Biochemist: The target is ADP-ribosylation factor GTPase-activating protein 1, which promotes GTP hydrolysis by Arf1. Its sequence is: MASPRTRRVLKEVRTQDENNICFECRAFNPQWVSVTYGIWICLECSGKHRGLGVHLSFVRSVTMDKWKDLELEKMKAGGNAKFRQFLESQDADPCWTLHEKYNSRAAALFRDQVCWP

Our starting design, a 77-residue minibinder, is: ESAALKELKRLYNLYLKHGKVIYKTMAYELMFANFPGLFEELAEEAAAEYDEDEYYSISYFSDAAFKKMVDKVLAAA

The predicted pose of the binder on its target:
């Protein structure tokens, strides 16, 4: 389970960067994340992300999983608004399927940015 | 039998029948919400089977680990 310190950090990060709604479907108060992009996603979208494979998206539960400090730094470096704005800046197709989006050059570039905060 | 245990059995049987990850994930969330101390203990036992560098989300645990955790919650509660 997430430590008290981890819960405190993630509670603060949740208040930022449009993280209070699911990145994919806008469901309220997401309890899952993809640390690969620092994005917050709902339970159903977390299942779809797991289907992409860990090399494209590494999903964690905000509360049920143990967190490493590096993973907390990735959540600070990424974010729902940051990734959305980045995709827009790269002229990403808003009609992409999930698989197309996360296999895109834009997604790959953003992963590299989060990896090197 | 509590409502939580009835729901856990329902989700477990749905997972066995359909194999959809959502039922497995809902079962984890249910066990965490209703039996947090026992759930943490069982999750630590299951995580011990993984390399430290390969630690995944609890929802990535094998079906065998998942079934063992559900069985222990049902037996202990």
């Amino acid at each position: 389970m997430a430590s008290p310190r981890t819960r405190r950090v993630l509670k603060e990060v949740r208040t930022q960067d449009e993280n209070n709604i699911c990145f994919e479907c806008r469901a309220f108060n997401p309890q899952w994340v993809s640390v690969t992009y620092g994005i917050w996603i709902c339970l159903e979208c977390s299942g779809k992300h797991r289907g992409l494979g860990v090399h494209l998206s590494f999903v964690r539960s905000v509360t049920m999983d143990k967190w490493k400090d590096l993973e907390l730094e990735k959540m600070k470096a990424g974010g729902n608004a940051k990734f959305r704005q980045f995709l827009e800046s790269q002229d990403a197709d808003p009609c992409w399927t999930l698989h197309e989006k996360y296999n895109s050059r834009a997604a790959a570039l953003f992963r590299d940015q989060v990896c090197w905060p | 039998e509590s409502a939580a245990l009835k729901e856990l059995k329902r989700l477990y049987n749905l997972y066995l029948k359909h194999g959809k990850v959502i039922y497995k994930t809902m079962a984890y969330e249910l066990m965490f919400a209703n039996f947090p101390g026992l759930f943490e203990e069982l999750a630590e036992e299951a995580a011990a089977e993984y390399d430290e560098d390969e630690y995944y989300s609890i929802s990535y645990f094998s079906d065998a680990a998942f079934k063992k955790m559900v069985d222990k919650v049902l037996a202990a509660a």

Where does it sit?

Structural biologist: Against the target's helical residues L43 to R50, strand residues W32, V59 and R60, and loops bearing M1, F58 and T63 to K68. The binder presents its second and third helices and a loop ending around Y60. Every structure and binding outcome we discuss is computed, not measured.

Biochemist: I only have budget for mutants that improve binding. Does I22V with E54P qualify?

Structural biologist: It does: predicted binding goes up, making it the current lead. V22, in helix 2, rests on the target's L43 as isoleucine did. Position 54 makes no steady contact either way, though proline may stiffen its loop. The binder's Y55 gains contact with target W67, while its E29 leaves M64. Neither substitution can take sole credit.

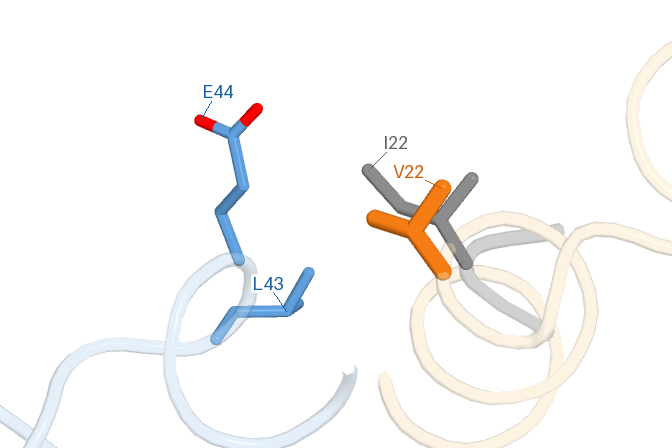
I22V beside target L43 and E44, with the old side chain gray, the new one orange and target residues blue. Each close-up shows one of several predicted models, with close polar atoms joined by dashes; the discussion ignores those that don't recur across predictions.

Biochemist: Should V21K, E29S and Y55Q together be considered a gain-of-binding mutant?

Structural biologist: No, the predicted loss is large, with no reliable pose. In the lead, V21 only grazes the target, but E29 hydrogen-bonds to its W32 and Y55 lies against its K66, W67 and K68. Serine may be too short, and glutamine lacks the ring's broad surface.

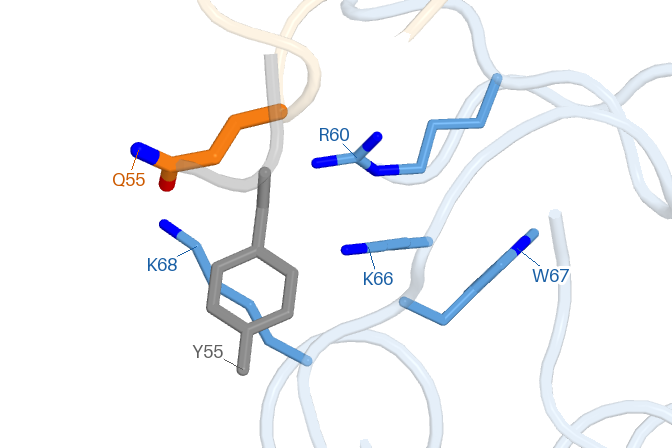
Y55Q laid onto the earlier design's pose, near target R60 and K66 to K68.

Biochemist: How should F39E with Y56P rank against the current lead?

Structural biologist: Far below, and the prediction cannot place it confidently. F39, in helix 3, covers the target's M64, a greasy partner ill suited to glutamate. Y56 makes little contact, but proline could distort the binding loop.

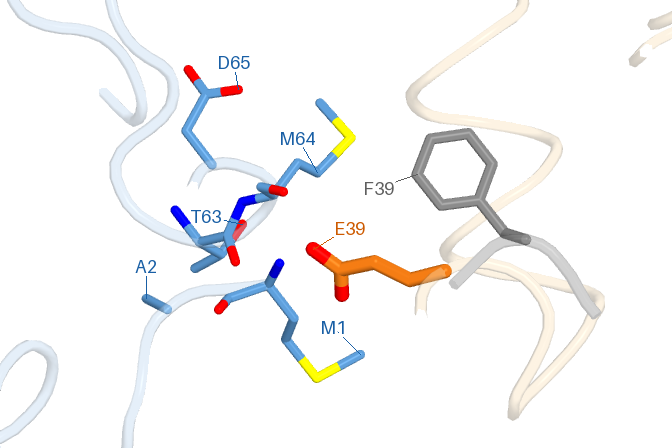
F39E laid onto the earlier design's pose, near target M1, A2 and T63 to D65.

Biochemist: Does V21Y with Y28F and E29K earn a place in my budget?

Structural biologist: No, predicted binding goes down. Y21 settles against the target's G47 and R50, but F28 mostly withdraws from its M64, and K29 trades the W32 hydrogen bond for contact with M64. The binder's T25 and M26 also lose contacts with target R50 and L43. Those losses apparently outweigh the gains.

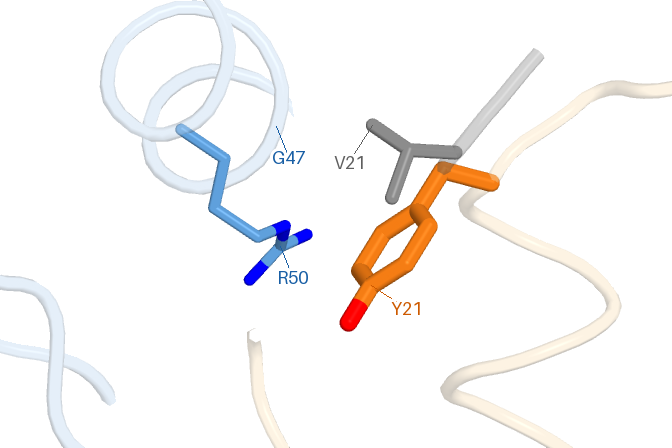
V21Y beside target G47 and R50.

Biochemist: Is T25V, S57L and I58D a gain-of-binding combination?

Structural biologist: No, it is predicted to lose heavily, with no dependable placement. Two hydroxyls disappear: T25 bonds to the target's R50, and S57 to its D65 and V59 backbone. Aspartate also puts a charge where I58 meets target M64. Any of these could matter.

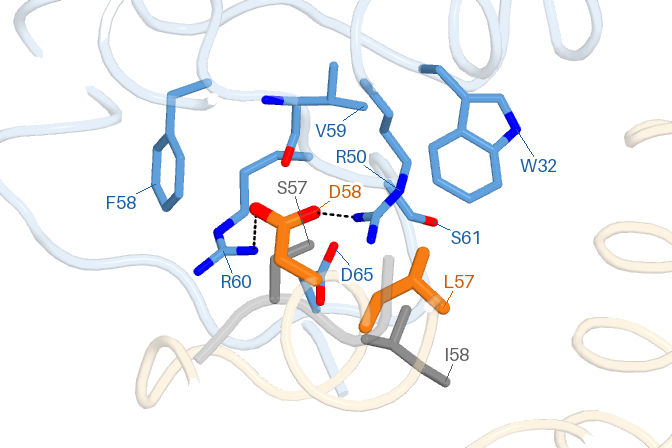
S57L and I58D among target W32, R50, F58 to S61 and D65.

Biochemist: Where does F32I with S59T rank?

Structural biologist: Far below the lead, without a convincing modelled complex. The F32 ring spans the target's M1, T63 and M64, which isoleucine may not manage. S59 sits against target R50, where threonine's extra methyl might crowd the loop.

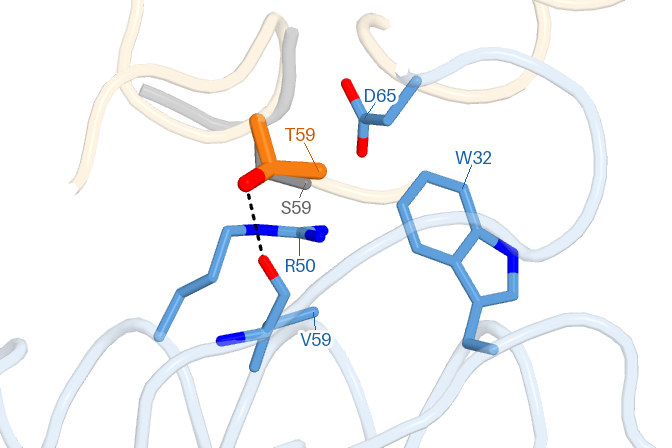
S59T near target W32, R50, V59 and D65.

Biochemist: Would F39D with I58L be worth paying for?

Structural biologist: No, predicted binding drops sharply and the pose becomes uncertain. Both original side chains touch the target's M64. Leucine keeps the hydrophobic character, so I suspect the aspartate more, but the two aren't separated.

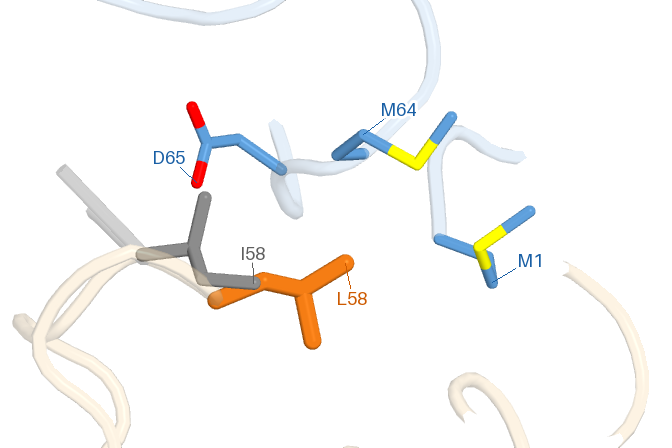
I58L near target M1, M64 and D65.

Biochemist: Does combining F32I, Y55H and S59D gain binding?

Structural biologist: No, it shows a large predicted loss and no trustworthy pose. The ring over target M64 goes again, and histidine offers less surface to K66 through K68. Aspartate might seem a good partner for target R50, but any such benefit fails to rescue this mutant.

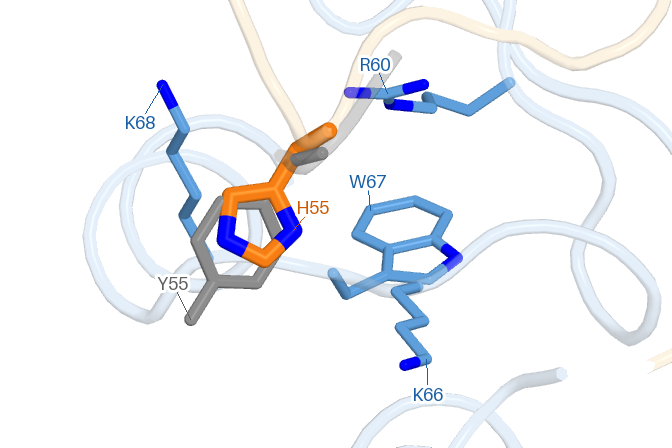
Y55H near target R60 and K66 to K68.

Biochemist: How does F32L with Y56K and Y60M compare with the lead?

Structural biologist: It ranks far below, with no settled predicted pose. Besides losing the F32 ring and changing the lightly engaged Y56, it replaces Y60, which nestles among the target's R50, V54, F58 and V59 and hydrogen-bonds to the V59 backbone. Flexible methionine probably fills that space poorly.

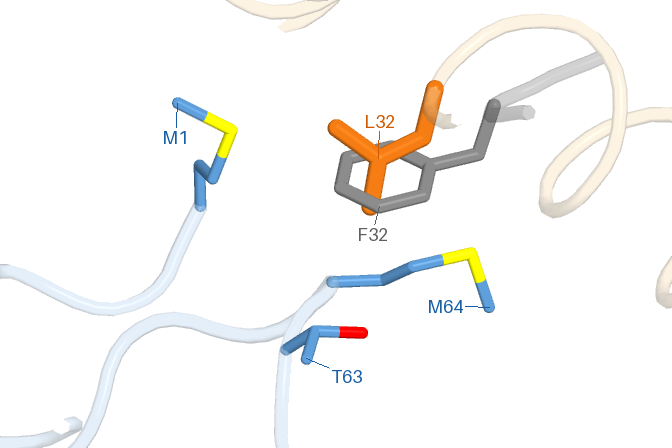
F32L near target M1, T63 and M64.

Biochemist: Do the conservative substitutions E29Q and F32Y qualify for the budget?

Structural biologist: They don't; computed binding falls a long way, although a pose remains. Q29 loses the hydrogen bond to target W32 and only brushes W32, L43 and M64. Y32 keeps the target's T63 and M64 but loses M1. Carboxylate may be the better acceptor for the indole NH, or the added hydroxyl may not fit.

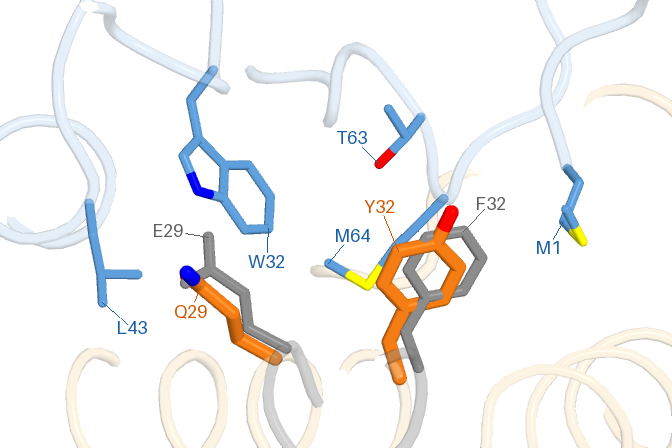
F32Y and E29Q with target M1, W32, L43, T63 and M64.

Biochemist: Should I58V with S59A count as a gain of binding?

Structural biologist: Yes, a large predicted gain, and it becomes the current lead. V58 keeps the contact with target M64 and the backbone bond to D65, and adds W32. A59 still touches target R50, now also bonding to it through the backbone, and reaches V59. Together, the smaller side chains seem to let the loop seat more closely.

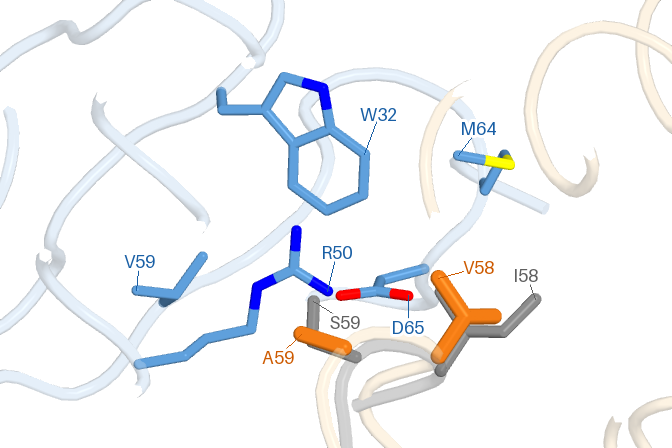
S59A and I58V with target W32, R50, V59, M64 and D65.

Biochemist: How should V21I with Y55A rank against this new lead?

Structural biologist: Below it, in the prediction. I21 shifts from target G47 to R50. A55 keeps only K68, losing K66, W67 and the backbone bond to R60. The binder's Y56 picks up contacts, but its V58 and A59 each lose one, and its E44 loses a salt bridge to target K66. The tyrosine at 55 may help position the whole loop.

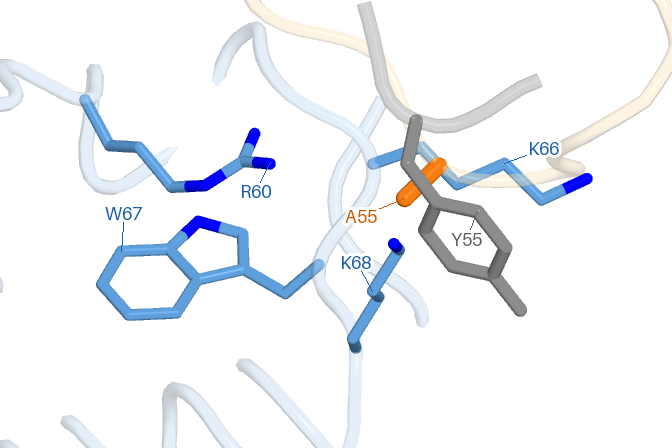
Y55A near target R60 and K66 to K68.

Biochemist: Can I justify spending on E40L with V58H?

Structural biologist: No, predicted binding is much weaker, with no credible docking. E40 in helix 3 contacts the target's M1, and V58 fits against its W32 and M64. Histidine is probably too bulky and polar there, though E40L may contribute.

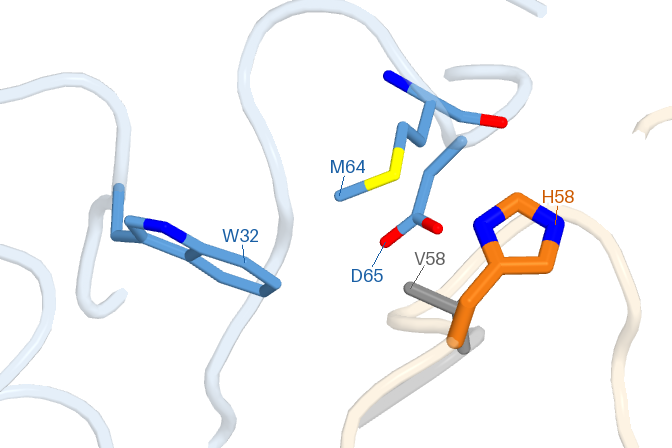
V58H laid onto the earlier design's pose, near target W32, M64 and D65.

Biochemist: Is Y55H with Y60F a gain-of-binding mutant?

Structural biologist: No, the predicted loss is large and the placement unreliable. In the lead, Y60 hydrogen-bonds to the backbone of target S57 and V59, presumably through the hydroxyl that phenylalanine lacks. Histidine also shrinks the ring lying against target W67.

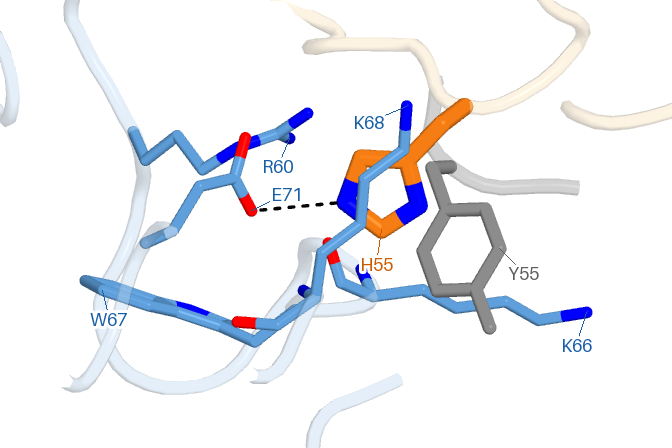
Y55H near target R60, K66 to K68 and E71.

Biochemist: Where would E40D, E44L and Y60F rank together?

Structural biologist: Far below the lead, again with no firm predicted pose. Position 40 gets shorter beside target M1, leucine cannot form the salt bridge to target K66, and the Y60 hydroxyl goes. Both Y60F mutants fare badly, which implicates that hydroxyl without isolating it.

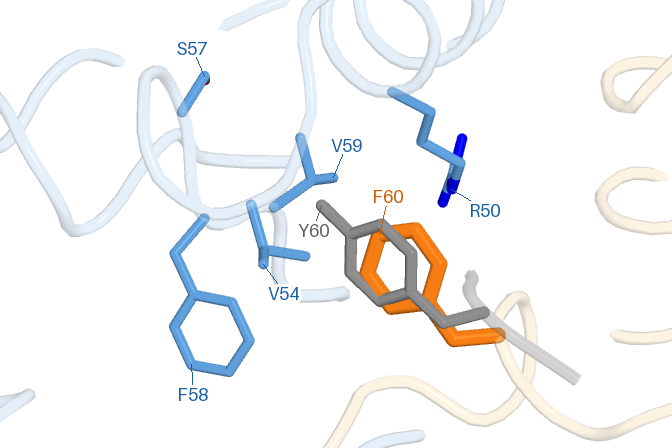
Y60F among target R50, V54 and S57 to V59.

Biochemist: Does V21S with Y55F and A59L make the budget?

Structural biologist: It doesn't; modelled binding falls steeply and no pose is convincing. Serine offers less to pack on target G47, while phenylalanine keeps a ring at 55. My main suspect is leucine, probably too large where alanine tucks against the target's R50 and V59.

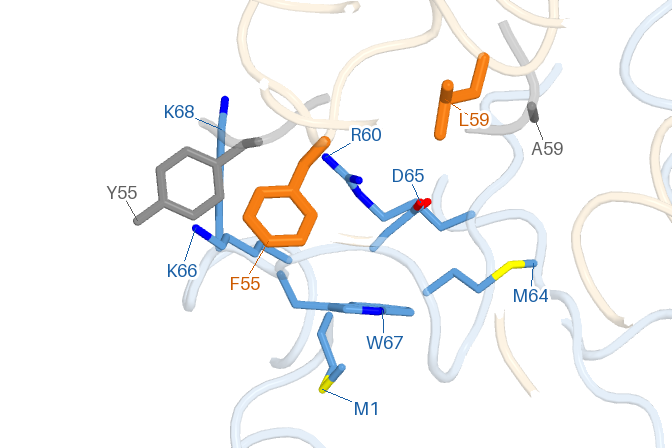
Y55F and A59L laid onto the earlier design's pose, near target M1, R60 and M64 to K68.

Biochemist: Does E29R with E40L gain binding?

Structural biologist: No, it is predicted to lose a great deal, leaving the pose unresolved. Arginine cannot accept the hydrogen bond from target W32 as E29 does, and it needs more room beside L43. Leucine also changes the contact with target M1.

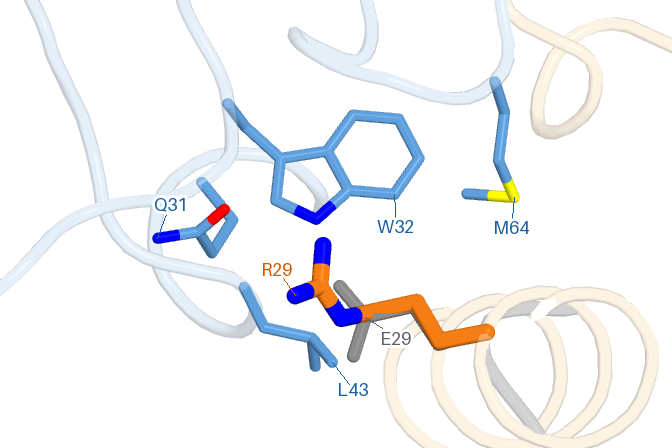
E29R laid onto the earlier design's pose, near target Q31, W32, L43 and M64.

Biochemist: And how does E29R rank when combined with F39W and Y55R?

Structural biologist: Far below the lead, with no confidently computed arrangement. Beyond losing the glutamate at target W32, tryptophan may overfill the space by M64, and R55 brings positive charge toward the target's K66 and K68.

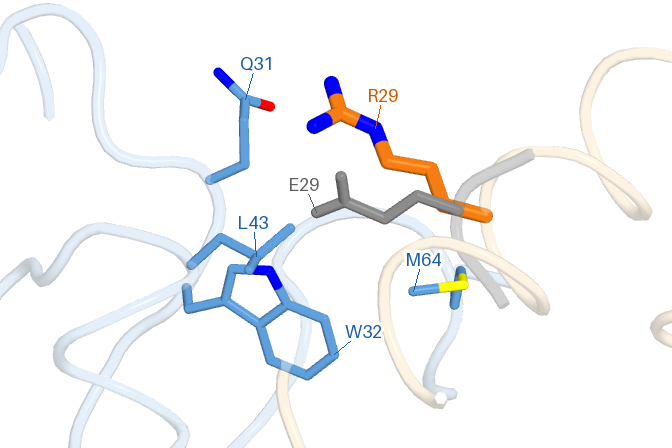
E29R from this triple mutant, laid onto the earlier design's pose, near target Q31, W32, L43 and M64.

Biochemist: Does V21T with T25L and A48K qualify for my budget?

Structural biologist: It qualifies; predicted binding goes up, and it becomes the current lead. T21 touches target R50 as well as G47. L25 gives up threonine's hydrogen bond and contact with R50, keeps W32 and L43, and adds S46. Position 48 has no steady contact before or after. The binder's V22 also reaches target E44, while its A59 stops packing against R50. Better hydrophobic filling at 25 is plausible, but the substitutions aren't separated.

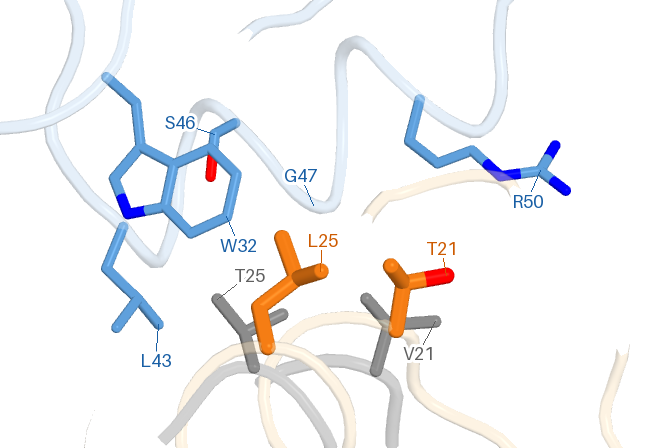
T25L and V21T with target W32, L43, S46, G47 and R50.

Biochemist: Which design is best overall?

Structural biologist: That one, carrying V21T, I22V, T25L, A48K, E54P, I58V and S59A. It is predicted to bind far better than the start, with a confidently modelled interface. Its sequence is: ESAALKELKRLYNLYLKHGKTVYKLMAYELMFANFPGLFEELAEEAAKEYDEDPYYSVAYFSDAAFKKMVDKVLAAA

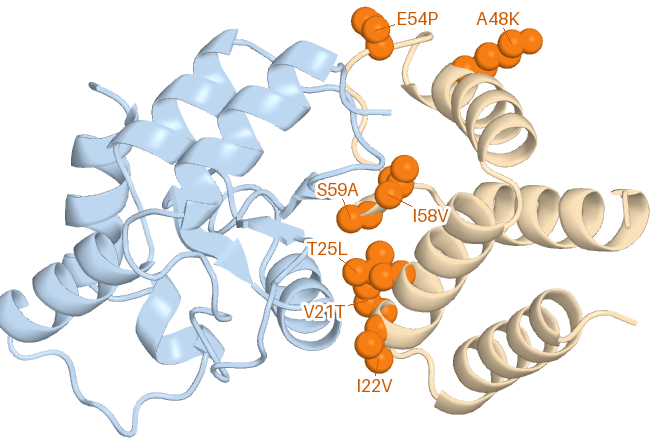
The final complex, with the target pale blue, the binder pale orange and side chains that differ from the start as orange spheres.

Biochemist: So what does this target want from a binder?

Structural biologist: The predictions favor hydrophobic cover in two places: binder V22, L25 and M26 over the target's L43, and binder Y28, F32 and F39 around its M64. Between them, glutamate at 29 accepts a hydrogen bond from target W32, while E40 engages target M1. The hydroxyl at 25 appears dispensable.

In the binder's loop, they favor tyrosine at 55 against the target's K66 to K68, serine at 57 bonding to its D65, and small nonpolar valine and alanine at 58 and 59. Tyrosine at 60 supplies both packing and hydrogen bonds to the target backbone.

They disfavor charge at 39, bulk at 58 or 59, and replacing E29, F32, Y55 or Y60, even with close relatives. Since every mutant combines substitutions, these preferences for single positions remain inferences.